Redesigning a helical minibinder against the flagellar rod protein FlaI

The target is the flagellar rod protein FlaI from Pseudoalteromonas; the sequence shown may be one domain of it.

Target sequence: MSGELDKLADYLEDLEAHCVAGELDKAETTLSKLDVSLRSIFSNTALNLSEQQVQYLQNCYTNIVDLNAKLQMQKADVTSQLSKHMGNQKKINAYKSI

Starting binder sequence, 85 residues: MSELSEEEIKRRASQQKILDAALYLLIERIIELSGDEEEIEELLEESGENVSKAAMAAQYKLMIKKIKDPEIKKRAKEKYKKYAQ

Computed backbone of the complex, before any changes:
């Protein structure tokens, strides 16, 4: 059990690093390994997962949410500046097409 | 000045899909293993603004299927409708 959770932590760290670096092929490979790891944890019906191990999974979830927010803030910042300029052009073009 | 290229926009969308998939894999196991359904509801409510609408809809749909508490299930159905628009 603890060895499987250690592998999970490694895969999540790799996933974060690959996403930040833009290495999407590696990120998808890591996602597949994460899927296998998570299925292995669930399919072992002899294991008694503690509340602490469930809390660990919730923390992993929150860490990915925070990464997603960080990446969206970077995307939104650039997109917001471009959208102000492109938004005006889009409105003008829409009027023209009527 | 450099504009966001179509390739960069697609790359960032792919990053988001990968993270959304990771969240779905994690929440699926959390729902199946947790005995505290209110903690799951709080986790999703606190996460909603930082996760894509499609990912939140998928997660609430999974909650509706698996959660036993009828009040939590009812609220999850309302949240699903909000995000599935």
């Amino acid at each position: 059990m603890s060895g499987e959770l250690d592998k999970l932590a490694d895969y999540l760290e790799d996933l974060e690093a690959h996403c930040v670096a833009g290495e999407l092929d590696k990120a998808e490979t890591t996602l597949s390994k994460l899927d296998v790891s998570l299925r292995s944890i669930f399919s072992n019906t002899a294991l008694n997962l503690s509340e602490q191990q469930v809390q660990y999974l919730q923390n992993c979830y929150t860490n990915i949410v925070d990464l997603n927010a960080k990446l969206q803030m970077q995307k939104a910042d650039v997109t917001s500046q471009l959208s102000k300029h492109m938004g005006n052009q889009k409105k003008i073009n829409a009027y023209k097409s009527i | 000045m450099s504009e966001l290229s179509e390739e960069e926009i697609k790359r960032r969308a792919s990053q988001q899909k990968i993270l959304d998939a990771a969240l779905y894999l994690l929440i699926e196991r959390i729902i199946e293993l947790s005995g505290d359904e209110e903690e799951i509801e709080e986790l999703l409510e606190e996460s909603g603004e930082n996760v894509s609408k499609a990912a939140m809809a998928a997660q609430y749909k999974l909650m509706i299927k698996k959660i036993k508490d009828p009040e939590i299930k009812k609220r999850a159905k309302e949240k699903y409708k909000k995000y599935a628009q």

No laboratory measurement was made: the structures were computed, and each call of better or worse came from a structure prediction model's own scoring of the interface.

The site on the target was built mostly from helices. Its centre was nonpolar, with Leu12, Leu34, Leu38, Leu57, Cys60, Tyr61 and Ile64 close together. Around this lay polar and charged residues, among them Asp25, Glu28, Asn68 and Lys75. The binder's helix 1 supplied most of the starting contacts. Helix 2, the loop at Asn50 and Val51, and Gln59 in helix 3 added others, chiefly around the target's Tyr61, Val65 and Asn68. Each trial below changed the parent sequence, meaning the best design so far, and an edit was kept only if the prediction improved.

Trial 1 tested Gln15Arg + Arg29Ile + Ile67Gly + Lys77Leu. The affinity flag was predicted to be down, and by a large margin, so the parent sequence stayed as it was. In the parent, the side chain of Gln15 hydrogen-bonded to the backbone of the target's Cys19 and touched Leu24. Arg29, further along helix 1, hydrogen-bonded to the backbone of Leu38 and lay against Leu38 and Phe42, though near the like-charged Arg39. Binder residues 67 and 77 had no steady contact with the target. The edited complex could not be modelled with confidence, so its contacts explain nothing, and the four edits cannot be separated.

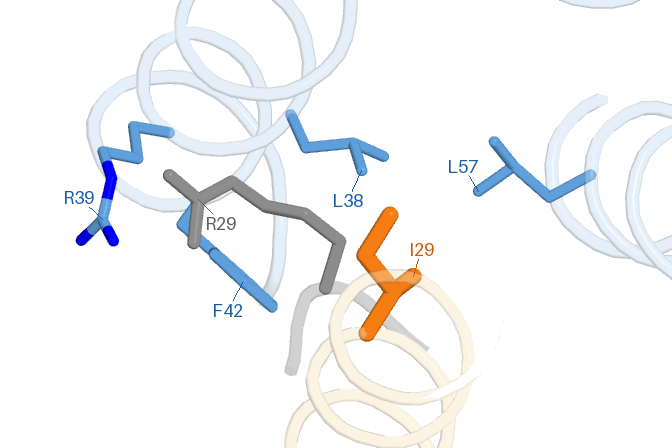
Arg29Ile in helix 1, with the old side chain in gray, the new one in orange and the target's Leu38, Arg39, Phe42 and Leu57 in blue. Each close-up shows one of several predicted models, with close polar atoms joined by dashes; the description keeps to bonds found in a majority of the models.

Trial 2 tested Leu23Met + Leu26Phe. Swapped into the parent sequence, the pair was predicted to boost binding plainly, and both edits were carried forward. Both residues sit mid-helix 1, facing the nonpolar centre. Met23 kept the contacts of Leu23 with Tyr61, Ile64 and Val65 and added Asn68. Leu26 had touched Leu38, Cys60 and Tyr61; Phe26 reached these and also Leu12, Leu34, Leu57 and Ile64. The larger, aromatic side chain probably filled more of the nonpolar pocket, although the trial did not separate the two edits.

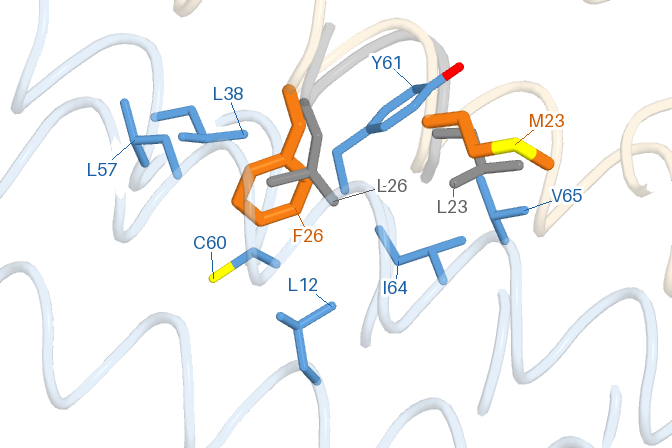
Leu26Phe and Leu23Met, with the target's Leu12, Leu38, Leu57, Cys60, Tyr61, Ile64 and Val65.

Trial 3 tested Arg11Phe. In this model the edit appeared to leave the binder much worse at binding the target, and it was dropped. Arg11, near the start of helix 1, had lain against the target's Leu24. Phe11 touched Leu24 and Gly22 as well, so the local contacts do not account for the loss. Elsewhere, Met23 lost Asn68 and Phe26 lost Tyr61, which may reflect a small shift of the helix.

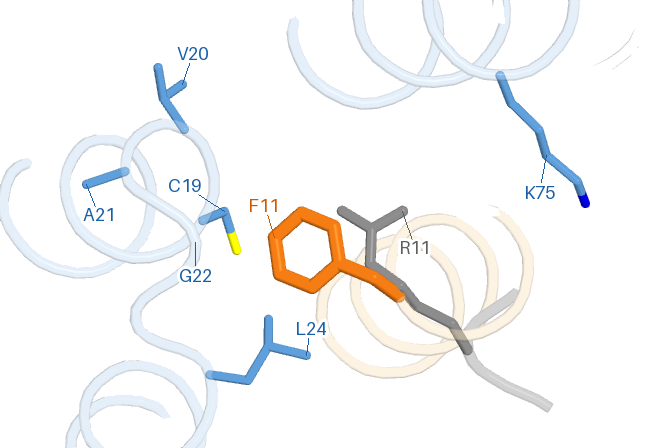
Arg11Phe, with the target's Cys19, Val20, Ala21, Gly22, Leu24 and Lys75.

Trial 4 tested Ser14Arg. Following this edit, the target was predicted to be bound plainly better than by the parent sequence, and Arg14 was kept. Ser14, in the first half of helix 1, had made only marginal contact with the target's Leu24. Arg14 lay firmly against Leu24 and formed salt bridges with Asp25 and Glu28. A long, positively charged side chain probably suited this acidic patch, and the gain came despite the loss of a hydrogen bond between the binder's Gln16 and the target's Gln72.

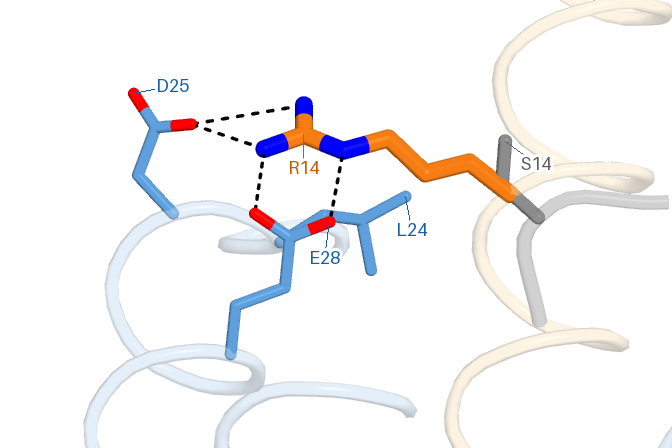
Ser14Arg, with the target's Leu24, Asp25 and Glu28.

Trial 5 tested Ile27Leu. With this edit, predicted binding held steady, and the parent sequence was retained. Ile27 in helix 1 rested on the target's Tyr61, and Leu27 did the same. The two side chains are equally nonpolar and alike in size, which probably explains the small effect.

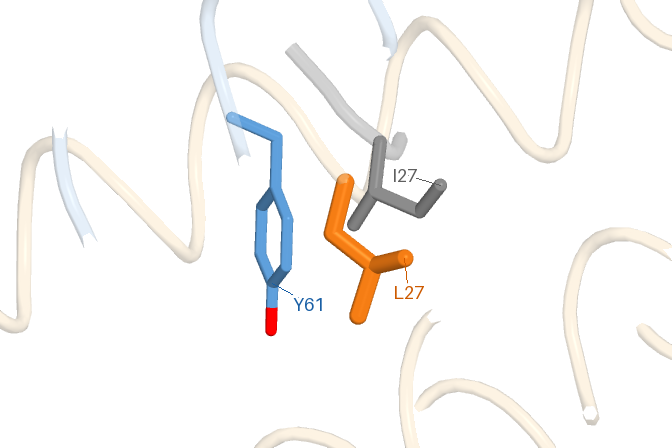
Ile27Leu, with the target's Tyr61.

Trial 6 tested Arg12Lys. A binder edited this way was expected to bind the target about as strongly as before, so the edit was not carried forward. Arg12, near the start of helix 1, lay against the target's Lys75; Lys12 made only slight contact there. Both side chains carry a positive charge beside a positively charged lysine, so this contact was probably worth little to begin with.

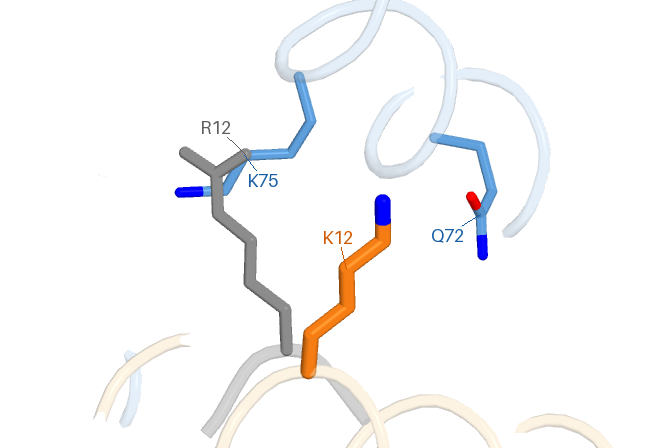
Arg12Lys, with the target's Gln72 and Lys75.

Trial 7 tested Arg14Ser + Gln15Arg + Ala21Gly + Met23Leu. The affinity flag was predicted to be plainly down, and the parent sequence stood. Ser14 gave up the salt bridges to Asp25 and Glu28 and most of the contact with Leu24. Arg15 kept Cys19 and Leu71 but lost Leu24 and the hydrogen bond to the backbone of Cys19. Gly21 had little left of Ala21's contact with Leu31, and Leu23 kept Tyr61 and Ile64 but not Val65 or Asn68. The lost charge pairing is a likely contributor, but the trial could not isolate it.

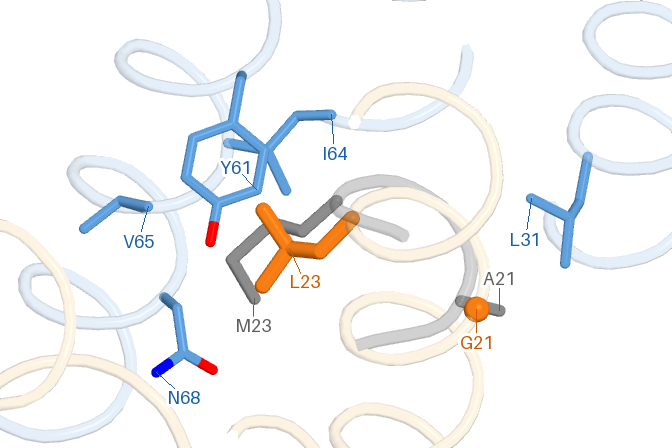
Met23Leu and Ala21Gly, with the target's Leu31, Tyr61, Ile64, Val65 and Asn68.

Trial 8 tested Gln15Arg + Met23Leu + Arg29Leu + Leu33Ala. Swapped into the parent sequence, the set was predicted to boost binding plainly, and all four edits were carried forward. Arg15 lost the hydrogen bond to Cys19 but still touched Cys19, Leu24 and Leu71. Leu23 restored the starting residue and kept Tyr61 and Ile64. Arg29 had lain against Leu38 and Phe42, whereas Leu29 met Ile41, Phe42 and Leu57. Ala33, at the end of helix 1, kept Leu49 and gave up Phe42, which the binder's Glu32 now touched. A nonpolar residue at 29 probably suited its nonpolar neighbours better than a charged one, though no single edit can be given the credit.

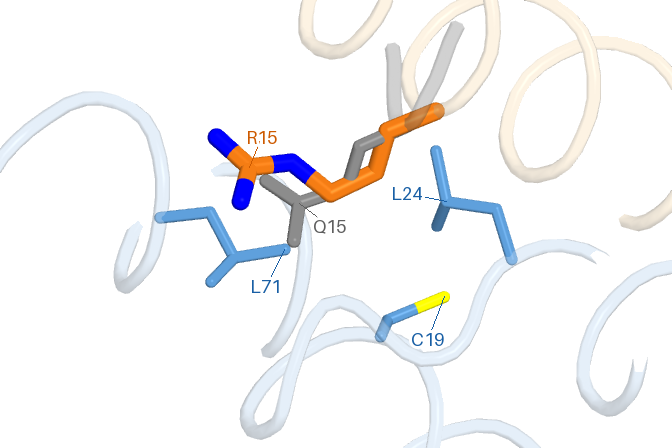
Gln15Arg, with the target's Cys19, Leu24 and Leu71.

Trial 9 tested Leu23Glu + Ile27Val + Leu29Phe + Asn50Lys. In this model the set appeared to leave the binder much worse at binding the target, and it was rejected. Before the edits, Leu23, Ile27 and Leu29 lay against nonpolar or aromatic target residues, while the backbone of Asn50 hydrogen-bonded to Asn68. No reliable complex was predicted afterwards. Putting a charged glutamate at 23, against Tyr61 and Ile64, is a plausible cause, but the other edits cannot be excluded.

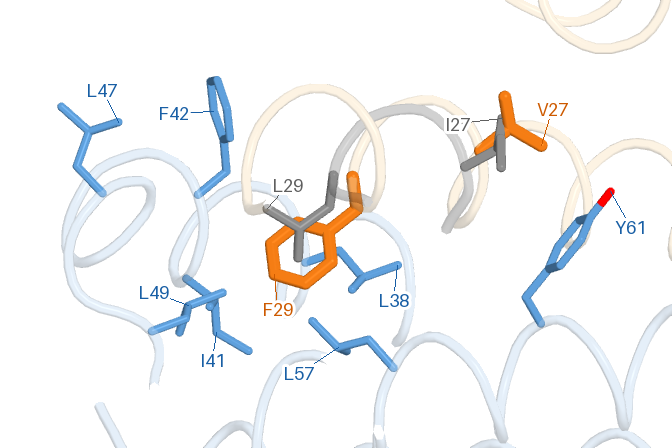
Leu29Phe and Ile27Val, with the target's Leu38, Ile41, Phe42, Leu47, Leu49, Leu57 and Tyr61.

Trial 10 tested Arg15Pro. Following this edit, the target was predicted to be bound far less well than by the parent sequence, which was kept. Arg15 had touched Cys19, Leu24 and Leu71; Pro15 kept only Leu24. Contacts by Arg12 and Ile18 were also lost, while Leu19, Ala22 and Glu28 gained some. Proline fits poorly inside a helix, so the edit probably disturbed helix 1 itself as well as one side chain.

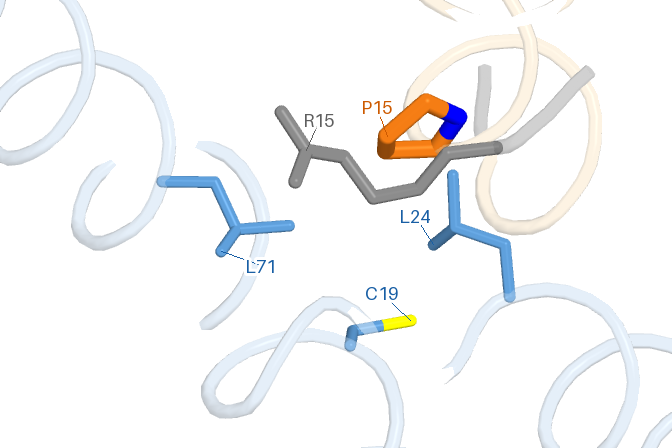
Arg15Pro, with the target's Cys19, Leu24 and Leu71.

Trial 11 tested Phe26Met + Asn50Ala. With these edits, predicted binding weakened greatly, and neither was kept. Phe26 had touched seven target residues; Met26 kept only Leu12 and Leu57. At 50, the backbone hydrogen bond moved from Asn68 to Gln72, and contact moved from Ala69 to Val65. Losing the aromatic ring's broad nonpolar contact is the likelier reason, but the edits were not tested apart.

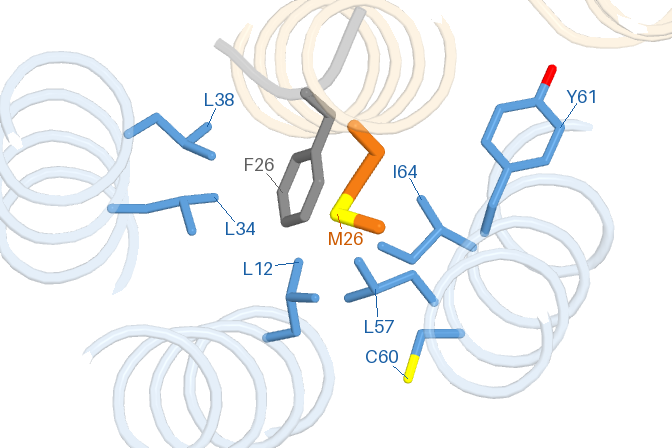
Phe26Met, with the target's Leu12, Leu34, Leu38, Leu57, Cys60, Tyr61 and Ile64.

Trial 12 tested Phe26Trp + Ile27Glu + Glu32Tyr + Ser34Lys. A binder edited this way was expected to bind the target far less strongly, so the parent sequence was unchanged. Phe26 had filled the nonpolar pocket, Ile27 had rested on Tyr61, Glu32 had touched Phe42, and Ser34 had grazed Val54. The edited complex had no dependable model. Trp26 may have been too large for the pocket, and Glu27 put a charge against an aromatic ring, but the trial cannot say which mattered.

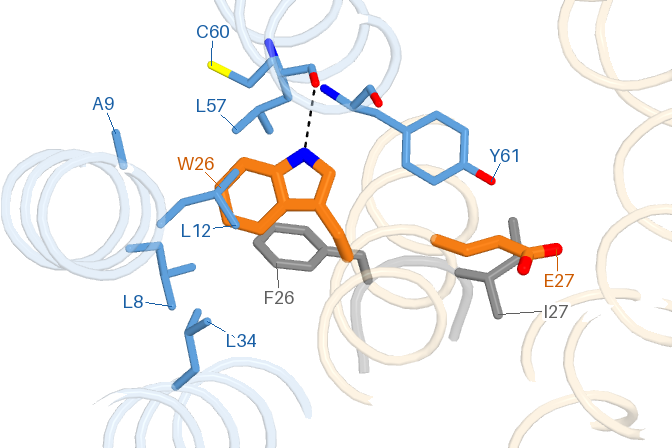
Phe26Trp and Ile27Glu, with the target's Leu8, Ala9, Leu12, Leu34, Leu57, Cys60 and Tyr61.

Trial 13 tested Arg11Leu + Arg14Lys + Phe26Leu + Gln59Leu. The affinity flag was predicted to be down by a large margin, and all four edits were discarded. In the parent, Arg11 hydrogen-bonded to the backbone of Gly22, Arg14 paired with Asp25 and Glu28, Phe26 filled the pocket, and Gln59 hydrogen-bonded to Tyr61. The new complex could not be placed reliably. Leu11 and Leu59 could not form the side-chain hydrogen bonds they replaced, which may have contributed.

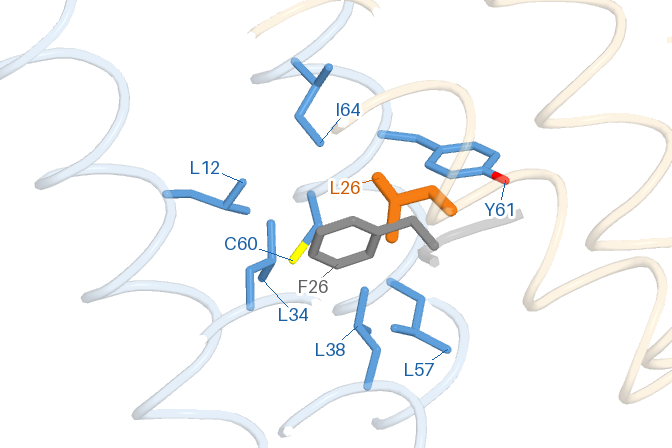
Phe26Leu, with the target's Leu12, Leu34, Leu38, Leu57, Cys60, Tyr61 and Ile64.

Trial 14 tested Ile27Val. Swapped into the parent sequence, the edit was not predicted to alter binding appreciably, and Ile27 was retained. Val27 still lay against Tyr61, and the binder's Ser47 gained contact with the same residue. Valine is slightly smaller but just as nonpolar, which probably explains the steady result. It also makes Ile27Val an unlikely main cause of the loss in trial 9.

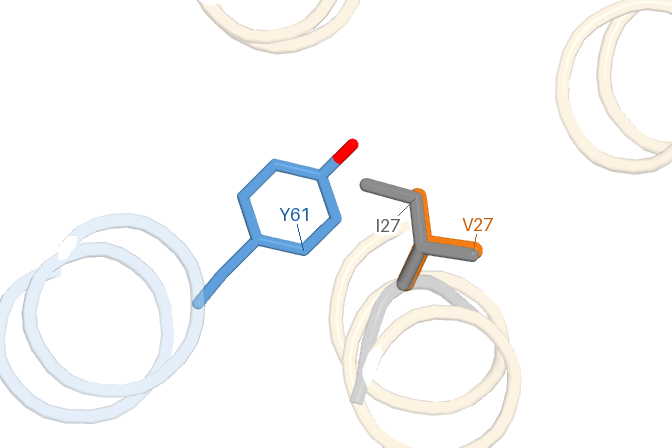
Ile27Val, with the target's Tyr61.

Trial 15 tested Arg14Lys + Ile27Met. In this model the pair appeared to leave the binder plainly worse at binding the target, and the parent sequence was kept. Lys14 still touched Leu24 and kept its salt bridges to Asp25 and Glu28, and Met27 still touched Tyr61. Ile18 lost Leu24 and Phe26 lost Leu12, while Leu19 and Glu28 gained contacts. These changes do not clearly explain the drop, nor show which edit caused it.

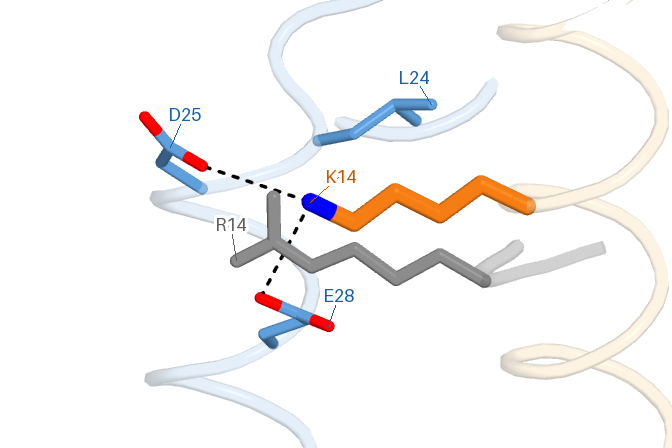
Arg14Lys, with the target's Leu24, Asp25 and Glu28.

Trial 16 tested Leu25Met. Following this edit, the target was predicted to be bound about as well as by the parent sequence, and Leu25 was retained. Leu25 had touched Asp35 and Leu38; Met25 touched Asp35 and Leu31. One flexible nonpolar side chain replaced another of similar size, so a small effect was unsurprising.

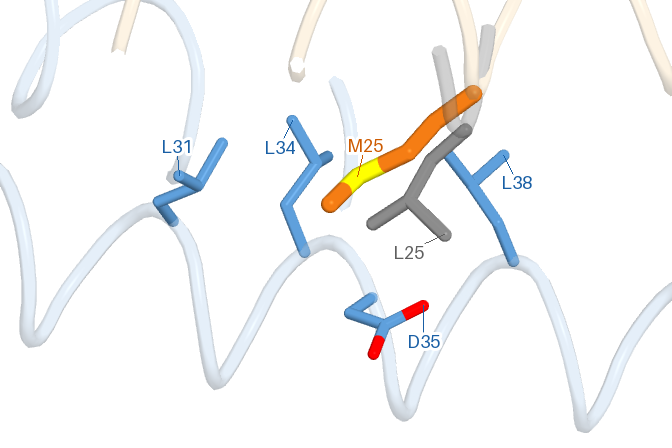
Leu25Met, with the target's Leu31, Leu34, Asp35 and Leu38.

The best design was therefore the parent sequence left by trial 8. It differed from the start by Ser14Arg, Gln15Arg, Leu26Phe, Arg29Leu and Leu33Ala, and was predicted to bind far better than the start.

Final binder sequence: MSELSEEEIKRRARRQKILDAALYLFIELIIEASGDEEEIEELLEESGENVSKAAMAAQYKLMIKKIKDPEIKKRAKEKYKKYAQ

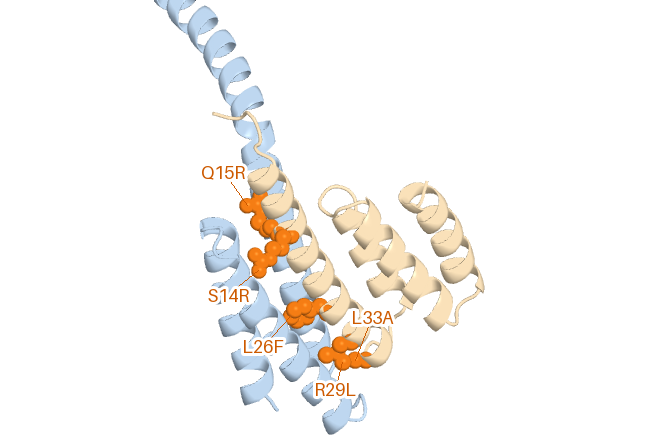
The whole final complex, with the target in pale blue, the binder in pale orange and the side chains that differ from the start as orange spheres.

For this target, the predictions favor a binder whose helix 1 presents a nonpolar face to the site's centre. Position 26 carries the broadest contact and favored phenylalanine; leucine, methionine and tryptophan each appeared there in sets that lost heavily, though never alone. Position 23 accepted leucine or methionine, position 25 did equally well with either, and position 27 accepted isoleucine, leucine or valine. Glutamate at 23 or 27 appeared only in failed sets, so charge there is best avoided. Leucine at 29 and alanine at 33 belonged to an improved set, but their separate effects are unknown.

At the edge of the site, position 14 favored arginine, facing the target's Asp25 and Glu28; this gain was isolated. Lysine there is less certain, since it was tried only alongside other edits. Position 11 favored arginine over phenylalanine, clearly so, while position 12 accepted arginine or lysine. Arginine at 15 appeared in both improved and weakened sets, so its own value is open, but proline there was strongly unfavorable. Asn50 and Gln59 are sensibly kept, because their replacements appeared only in sets that lost heavily, although none was tested alone.